Researcher: The target is pyocin activator protein PrtN: MALPSEPTTRSLLAEKFNYQPFIPLVEVAELLFGMSATTIKRKAAQQDLPFPVVRLSGSQKSPWLVSFDDLVKFVERKRLQNEKIWKKNNGSRRVSFRY

The starting antibody Fv is: VH: EVQLVQSGAEVKKPGSSVKVSCKASGGTSKMSLDSWVRQAPGQGLEWMGGIIPIIELVNYAQKFQGRVTITADESTSTAYMELSSLRSEDTAVYYCARMDVSEDKIEFSWGQGTLVTVSS VL: NFMLTQPHSVSESPGKTVTISCTRSSGSIGDAYVYWYQQRPGSAPTTVIYRFSKRPSGVPDRFSGSIDSSSNSASLTISGLKTEDEADYYCQSGDFETRTWVFGGGTKLTVL

This is the structural model for those sequences.
């Protein structure tokens, strides 16, 4: 019993950006956190990052990856956290700068 | 190759604000970190904050929290840094710097610097 | 949350080799990448080393970077020193606990 499907957020983003669905974690983690490759490998193996990461093959030499969708979800979580703080505080305060 | 061009020098009075722009041209990478770094006369480099524009994540050095605002406009490839409640010790050259990450490449660019002079 | 300490100045003759140190005060030097910047007088900085030891395009191979876990430091080494290498040099590393970046105090290199 399905309604006619709407385009998913994933399908709209894939169409809009026309890029590969996975991004090398080492590049993202350097920009986000300044992490070295050694730190990234340790945290990835422990799933100790704020988003899930994968290897697409079973090889230990296969790079760790993060999906663009999971990066979008991470950003959305940060935005939601800021909105919750804004709503809690905005009875008498100026609007703070958004992320 | 990415080039960063900053807005021109400014002279400001104490207590006012300044907003410096940094326009990027030539790059195609979506994954970048745009940092703002200042240098007071005769002093070293000081990181103020940075933004990853594609995800709009911004971080500030503790010293500047509450006074600095960093934004980016992806449609114009321009980053902005606004510093409020200016004091004489904010007299410095302000640089933007960009780290671009793509599949096999890391590219680094520095803007030419913007002198902001705060005097009464 | 940590500091990066550099010598205030170093000097060496043309053709010789100089090493500029960058010591991290807490946590491991290897936890976050170290970047090196050159700033000639009156000019904007340029990046000469990234990710501990990599050179951007156009940077001569006489510039090299390394880290040493036992001293908890990074080093910029310039061999075949030229007068044009006279500049201020800064190291930088990220603090991923606070998502901030830290510069060293800078080193003035004099080529005599």
């Amino acid at each position: 019993m399905a309604l006619p499907s709407e385009p998913t957020t994933r399908s709209l983003l894939a169409e809009k950006f026309n890029y590969q669905p996975f991004i090398p974690l080492v590049e993202v983690a350097e920009l986000l956190f300044g992490m070295s490759a050694t730190t990234i490998k340790r945290k990835a193996a422990q799933q100790d990052l704020p988003f899930p990461v994968v290897r697409l093959s079973g090889s230990q030499k296969s790079p760790w990856l993060v999906s663009f969708d999971d990066l979008v979800k991470f950003v959305e979580r940060k935005r939601l956290q800021n909105e919750k703080i804004w709503k809690k505080n905005n009875g008498s305060r100026r609007v703070s700068f958004r992320y | 190759e990415v080039q960063l061009v900053q807005s021109g020098a400014e002279v400001k009075k104490p207590g006012s604000s300044v907003k410096v722009s940094c326009k990027a041209s030539g790059g195609t990478s979506k994954m970048s970190l745009d940092s703002w770094v200042r240098q007071a006369p005769g002093q070293g480099l000081e990181w103020m904050g940075g933004i990853i524009p594609i995800i709009e994540l911004v971080n500030y050095a503790q010293k500047f929290q509450g006074r600095v605002t960093i934004t980016a406009d992806e449609s114009t490839s321009t980053a902005y840094m606004e510093l409020s409640s200016l004091r004489s010790e904010d007299t410095a050259v302000y640089y933007c710097a960009r780290m671009d990450v793509s599949e096999d490449k890391i590219e680094f660019s520095w803007g030419q610097g913007t002198l902001v002079t705060v005097s009464s | 949350n940590f500091m990066l300490t550099q010598p205030h100045s170093v000097s060496e003759s043309p053709g010789k080799t100089v090493t500029i140190s960058c010591t991290r005060s807490s946590g491991s030097i290897g936890d976050a990448y170290v970047y090196w910047y050159q700033q000639r007088p009156g000019s904007a900085p340029t990046t000469v080393i990234y990710r501990f030891s990599k050179r951007p395009s156009g940077v001569p191979d006489r510039f090299s970077g390394s880290i040493d876990s036992s001293s908890n430091s990074a080093s910029l080494t310039i061999s075949g020193l030229k007068t044009e290498d006279e500049a201020d040099y800064y190291c930088q590393s990220g603090d991923f606990e606070t998502r901030t970046w830290v510069f060293g105090g800078g080193t003035k290199l004099t080529v005599l």

Modeller: Every structure and every effect on binding discussed here is computed rather than measured.

Researcher: I number each chain sequentially, with H: and L: for the binder's heavy and light chains and no prefix for the target. True or false: L:A32->N would cost the binder some binding.

Modeller: False; predicted binding is retained. In CDR-L1, alanine only grazes G34, M35 and S36, and asparagine is similarly peripheral to F33, G34 and S36. Neighbouring L:D31 gains a hydrogen bond to T39, but the starting design remains the running best.

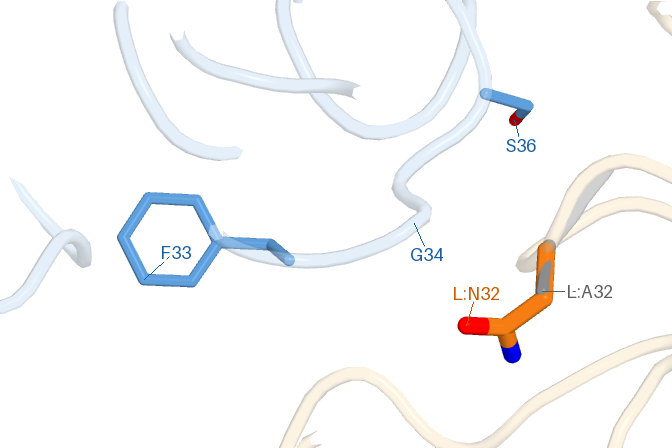
L:A32->N is shown near F33, G34 and S36, with the old side chain gray, the new one orange and target residues blue. Each close-up shows one of several predicted models, with close polar atoms joined by dashes; a bond that most other predictions lack is treated as absent in the text.

Researcher: Would ordering L:F96->L give me a better binder than I have now?

Modeller: No, an equivalent one is predicted, so phenylalanine stays. Its ring in CDR-L3 lies against F33, M35, T39 and K43. Leucine reaches only F33 and M35, which suggests that the other contacts contribute little.

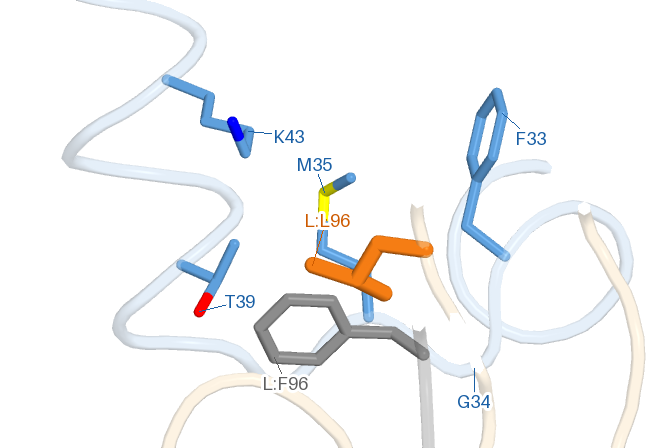
L:F96->L is shown with target F33, M35, T39 and K43.

Researcher: Does the H:V101->N/L:D31->Y variant still hold onto the target as well as before?

Modeller: No, it is predicted to hold on less well, and is dropped. In CDR-H3, asparagine trades valine's nonpolar contact with L31 for a hydrogen bond to the E27 backbone. In CDR-L1, tyrosine keeps backbone bonds to S36 and T39, though part of the bonding to S36 goes. L:R51 also stops packing against E30. Neither replacement can be blamed alone.

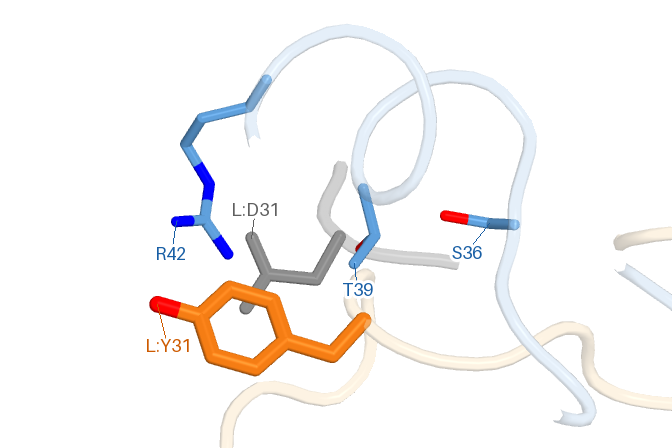
L:D31->Y is shown with target S36, T39 and R42.

Researcher: True or false: H:I52->V/H:I55->F would weaken binding.

Modeller: False; it gains predicted binding and becomes the running best. Both positions lie in CDR-H2. H:V52 keeps L31 but lets go of L32, while H:F55 spreads across L13, F17, L32, L71 and V75, where isoleucine meets only V75. The ring plausibly fills this hydrophobic patch better, although the round doesn't separate the two replacements.

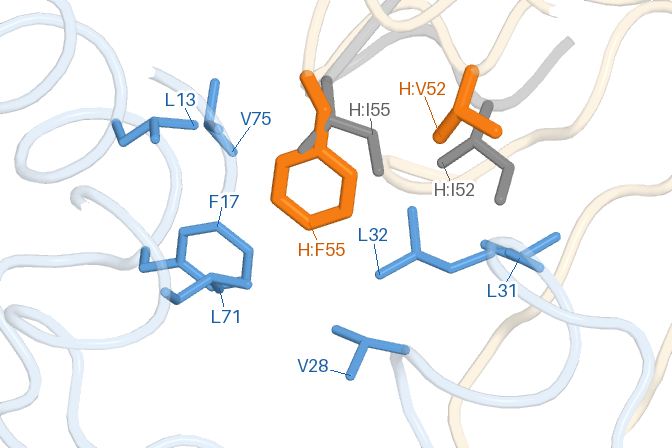
H:I52->V/H:I55->F is shown with target L13, F17, L31, L32, L71 and V75.

Researcher: Would L:Y33->V give me a better binder?

Modeller: No, a worse one is predicted. This CDR-L1 tyrosine rests against E30, M35 and S36 and hydrogen-bonds to the A37 backbone. Valine touches E30 and G34 and keeps the main-chain bond to G34, but loses M35, S36 and A37. It seems too short for this loop, and tyrosine stays.

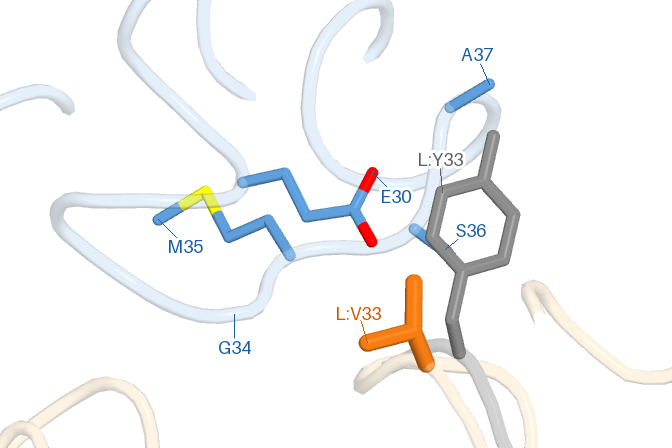
L:Y33->V is shown with target E30 and G34 through A37.

Researcher: Does the H:L57->Y variant hold on as well as the running best?

Modeller: Yes, and even better in the prediction, so it is carried forward. Leucine at this CDR-H2 position leans on K78, whereas tyrosine settles against L32 and F74. These hydrophobic partners probably suit the ring enough to outweigh H:M31 losing V28 and H:F55 losing F17.

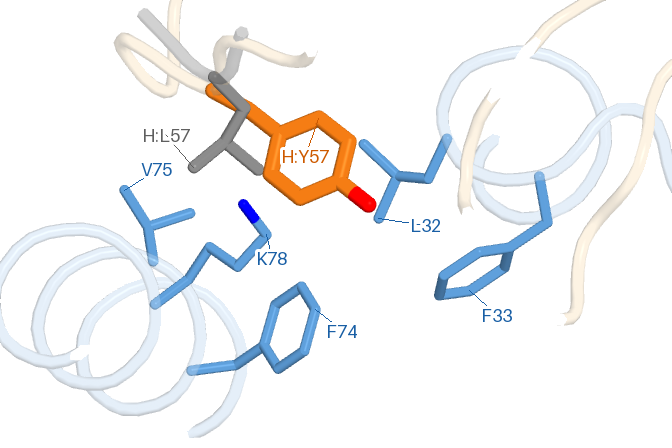
H:L57->Y is shown with target L32, F74 and K78.

Researcher: True or false: L:R51->K would cost some binding.

Modeller: True, predicted binding is lost, so arginine stays. Either residue in CDR-L2 lies against E30 and forms a salt bridge with it. Elsewhere H:V101 loses E27 and H:F55 regains F17. The contacts don't clearly explain the loss, though arginine's broad guanidinium group may fit the carboxylate better.

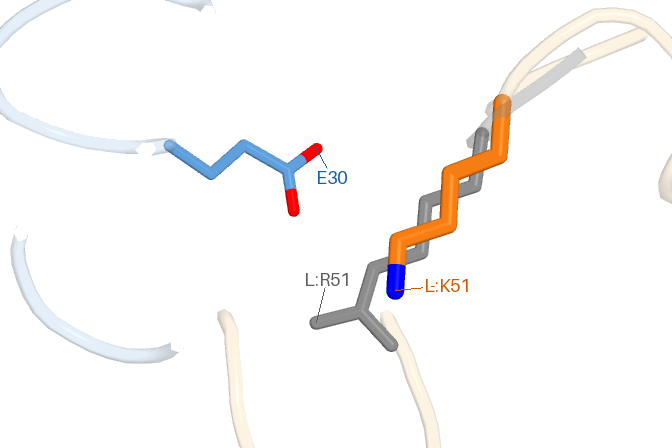
L:R51->K is shown with target E30.

Researcher: Would ordering H:F55->W get me a better binder?

Modeller: No, its modelled binding is equivalent, and phenylalanine remains. Tryptophan keeps L32 and L71 but gives up L13 and V75. The patch appears to accept either aromatic, with no reward for extra size.

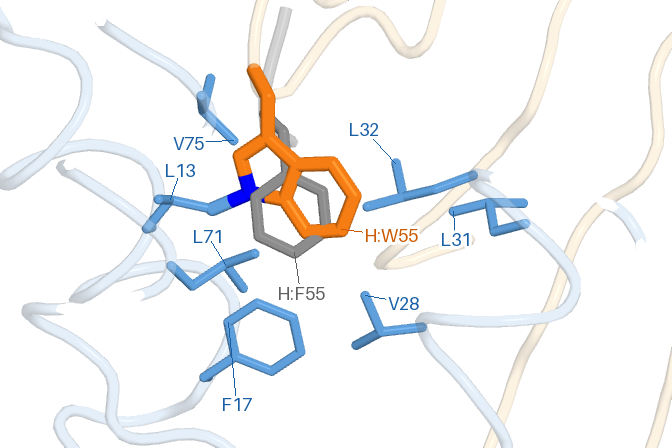
H:F55->W is shown with target L13, L32, L71 and V75.

Researcher: Does the H:I54->N variant still grip as well?

Modeller: Yes, about as well by prediction, though it isn't adopted. Isoleucine in CDR-H2 contacts L13 and K16, while asparagine meets F17 instead. This position apparently doesn't require a hydrophobic side chain.

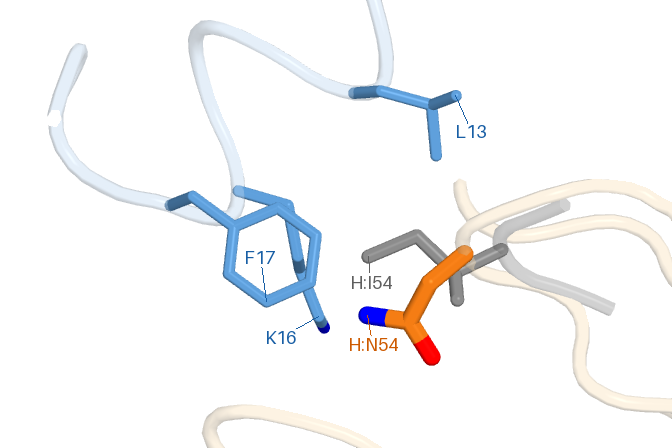
H:I54->N is shown with target L13, K16 and F17.

Researcher: True or false: H:S32->D would give up some binding.

Modeller: True, computed binding falls, and serine is kept. Serine in CDR-H1 only brushes L31. Aspartate packs against it and forms a salt bridge with K16, but H:M31 loses its own contact with L31. Placing a charge against leucine may cost more than the salt bridge returns.

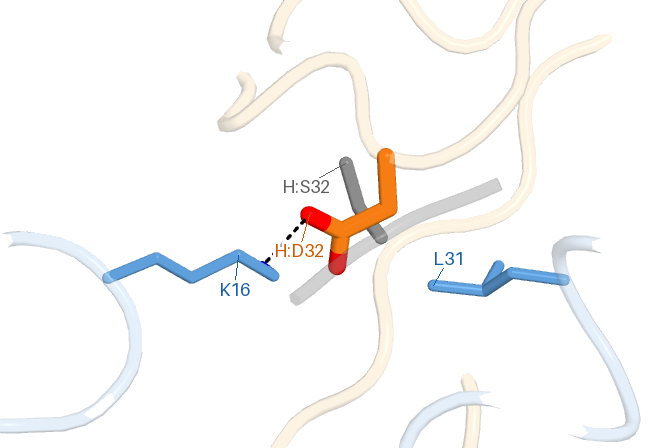
H:S32->D is shown with target K16 and L31.

Researcher: Would H:I106->V be a better binder to order?

Modeller: Yes, it is predicted to be better and becomes the running best. Valine shortens this CDR-H3 side chain by one carbon, yet both residues scarcely reach E30, so the contacts don't explain the gain.

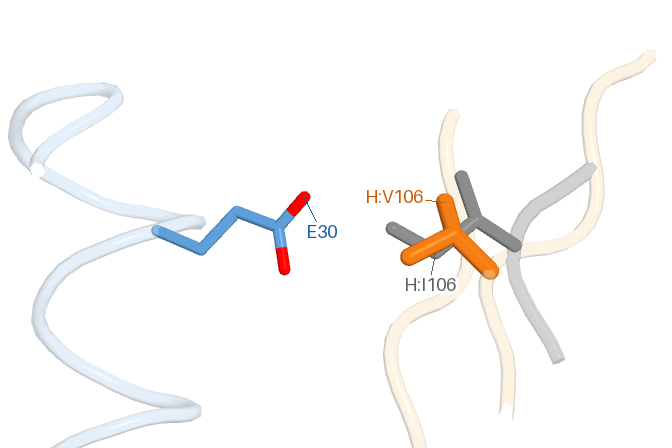
H:I106->V is shown with target E30.

Researcher: Does the L:G94->L variant hold the target as well as before?

Modeller: No, its predicted hold is far weaker, so glycine stays. Glycine in CDR-L3 just skims F33 and G34. Leucine presses on both, and the binder shifts: H:M31 loses I23, while H:I54 and H:F55 leave F68, the former for K16 and the latter for L13 and V75. There is probably no room for a bulky side chain in the earlier pose.

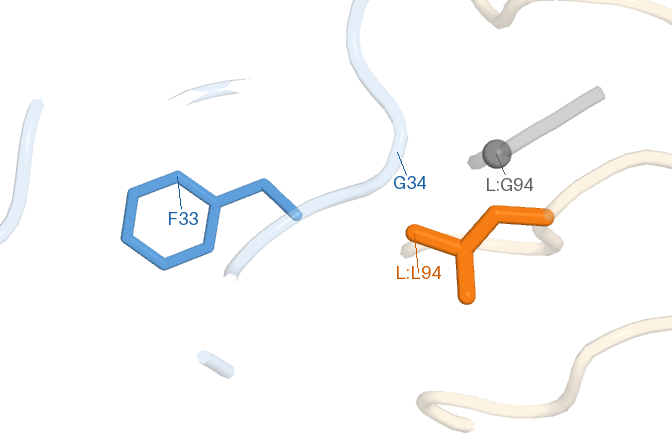
L:G94->L is shown with target F33 and G34.

Researcher: True or false: L:F96->S would reduce binding.

Modeller: False; binding is expected to hold, and the running best is unchanged. Phenylalanine now contacts F33 and M35. Serine keeps only M35, while L:R99 picks up contact with K78. As with leucine here, the ring looks dispensable.

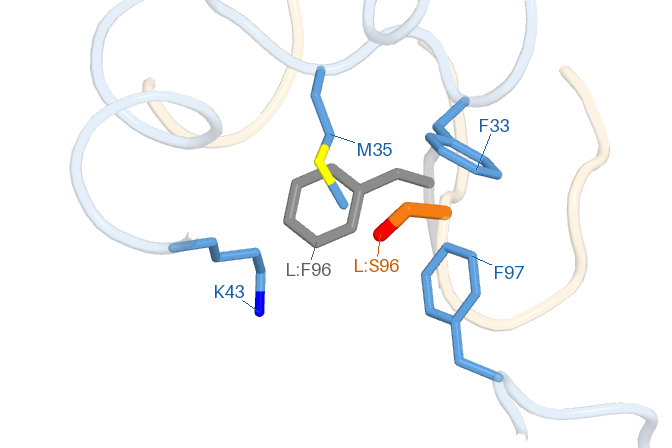
L:F96->S is shown with target F33, M35 and K43.

Researcher: Would ordering H:M31->K improve on what I have?

Modeller: No, the prediction is an equivalent binder, so methionine remains. It touches I23 and L31 from CDR-H1. Lysine keeps L31, presumably through its long aliphatic stem, and exchanges I23 for a salt bridge with E27. The trade seems even.

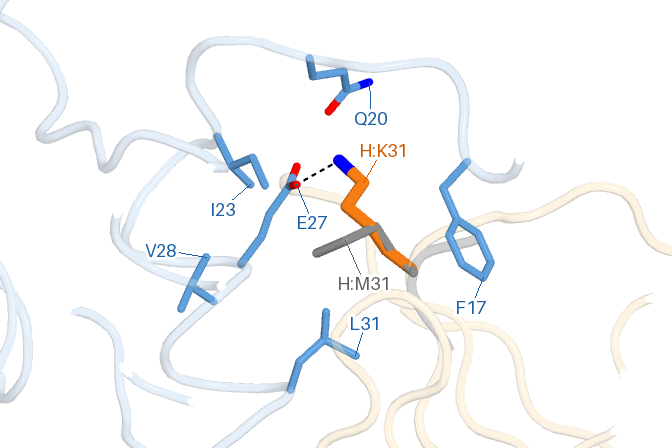
H:M31->K is shown with target I23, E27 and L31.

Researcher: Does the H:Y57->L/L:F96->V variant still hold on as well?

Modeller: No, it is modelled as holding far less well, and is discarded. H:Y57 now packs against L32 and V75 and hydrogen-bonds to the L32 backbone, whereas leucine returns to K78. L:V96 keeps M35 but loses F33. The binder moves, giving up contacts with I23 and F68 and making others with K16, V75 and E27. Earlier rounds point to tyrosine's removal as the likelier cause, but this one doesn't isolate it.

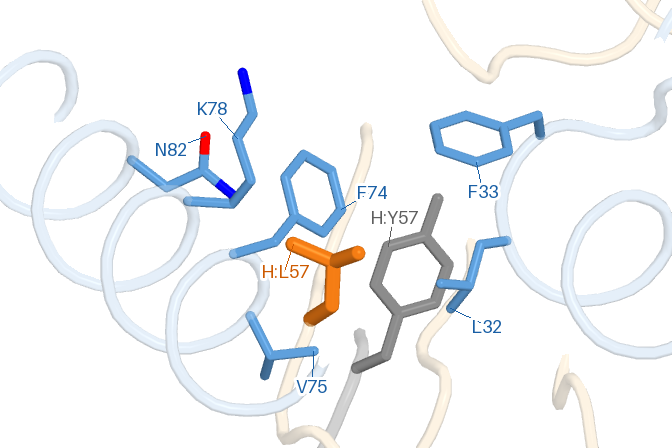
H:Y57->L is shown with target L32, V75 and K78.

Researcher: True or false: L:Y33->T would cost the binder some of its hold.

Modeller: True, predicted binding drops, so tyrosine is retained. Like valine, threonine touches E30 and G34 and keeps the main-chain bond, but loses M35, S36 and the bond to A37. The pose also shifts, and H:M31 loses I23. A hydroxyl on a short side chain apparently cannot replace tyrosine's reach.

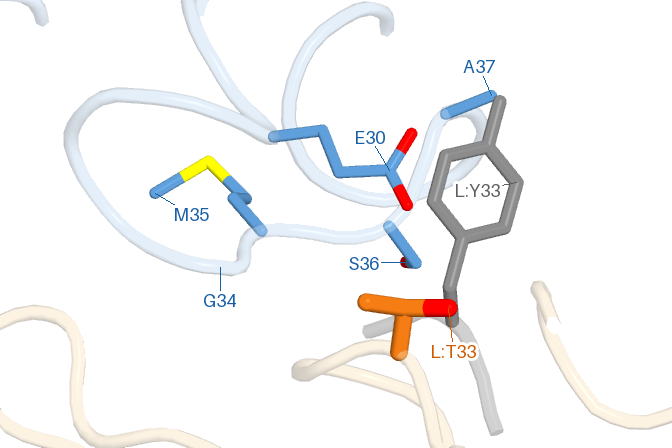
L:Y33->T is shown with target E30 and G34 through A37.

Researcher: Would H:L33->W give me a better binder?

Modeller: No, a far worse one is predicted, and it is set aside. Both residues in CDR-H1 make only glancing contact with L31. The binder nevertheless repositions, losing contacts at I23, L32 and F68 and adding others at F74, V75 and K78. The large indole may crowd neighbouring binder loops, though its target contacts don't show this.

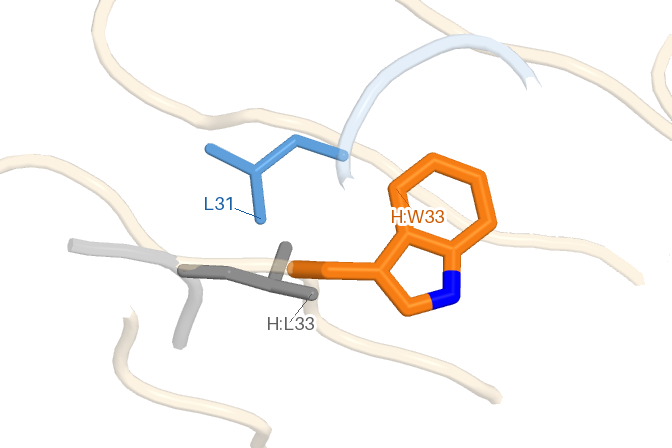
H:L33->W is shown with target L31.

Researcher: Does the L:A32->S variant hold on as well as the running best?

Modeller: Yes, about as well in the prediction, so alanine stays. Both sit at the fringe of G34, M35 and S36. The pose shifts and L:R99 gains contact with K78, without evident benefit. Like asparagine, serine seems tolerated because it makes so little contact.

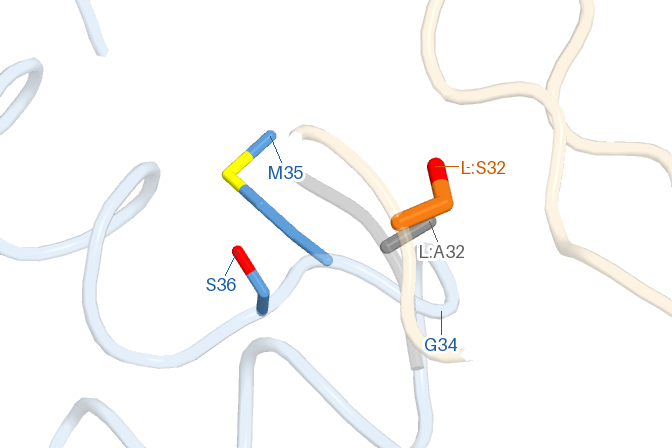
L:A32->S is shown with target G34, M35 and S36.

Researcher: Which design is best overall?

Modeller: The one carrying H:I52->V/H:I55->F/H:L57->Y/H:I106->V, with a confidently modelled interface and far better predicted binding than the start. Its sequence is: VH: EVQLVQSGAEVKKPGSSVKVSCKASGGTSKMSLDSWVRQAPGQGLEWMGGIVPIFEYVNYAQKFQGRVTITADESTSTAYMELSSLRSEDTAVYYCARMDVSEDKVEFSWGQGTLVTVSS VL: NFMLTQPHSVSESPGKTVTISCTRSSGSIGDAYVYWYQQRPGSAPTTVIYRFSKRPSGVPDRFSGSIDSSSNSASLTISGLKTEDEADYYCQSGDFETRTWVFGGGTKLTVL

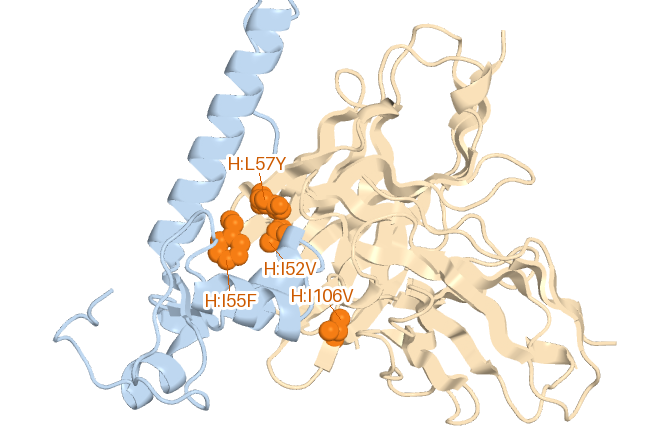
The whole final complex shows the target in pale blue, the binder in pale orange and the side chains that differ from the start as orange spheres.

Researcher: What does this target want from a binder?

Modeller: The predictions favor aromatic CDR-H2 side chains on the target's hydrophobic surface. H:F55 covers I23, F68 and L71, and tryptophan is tolerated there. H:Y57 lies on L32 and V75 and bonds to the L32 backbone, with H:V52 also on L32. They favor H:V106 too, for unclear reasons.

On the light chain, they favor L:Y33 reaching along the target's G34 to A37 loop, and arginine over lysine at L:R51 opposite E30. L:D31 bonds to S36 and T39, and H:V101 covers E27, E30 and L31; replacing them together lowers predicted binding. L:A32, L:F96, H:M31 and H:I54 tolerate the single replacements tried.

The predictions argue against bulk at L:G94 or H:L33, short side chains at L:Y33, and aspartate at H:S32, even though it adds a salt bridge.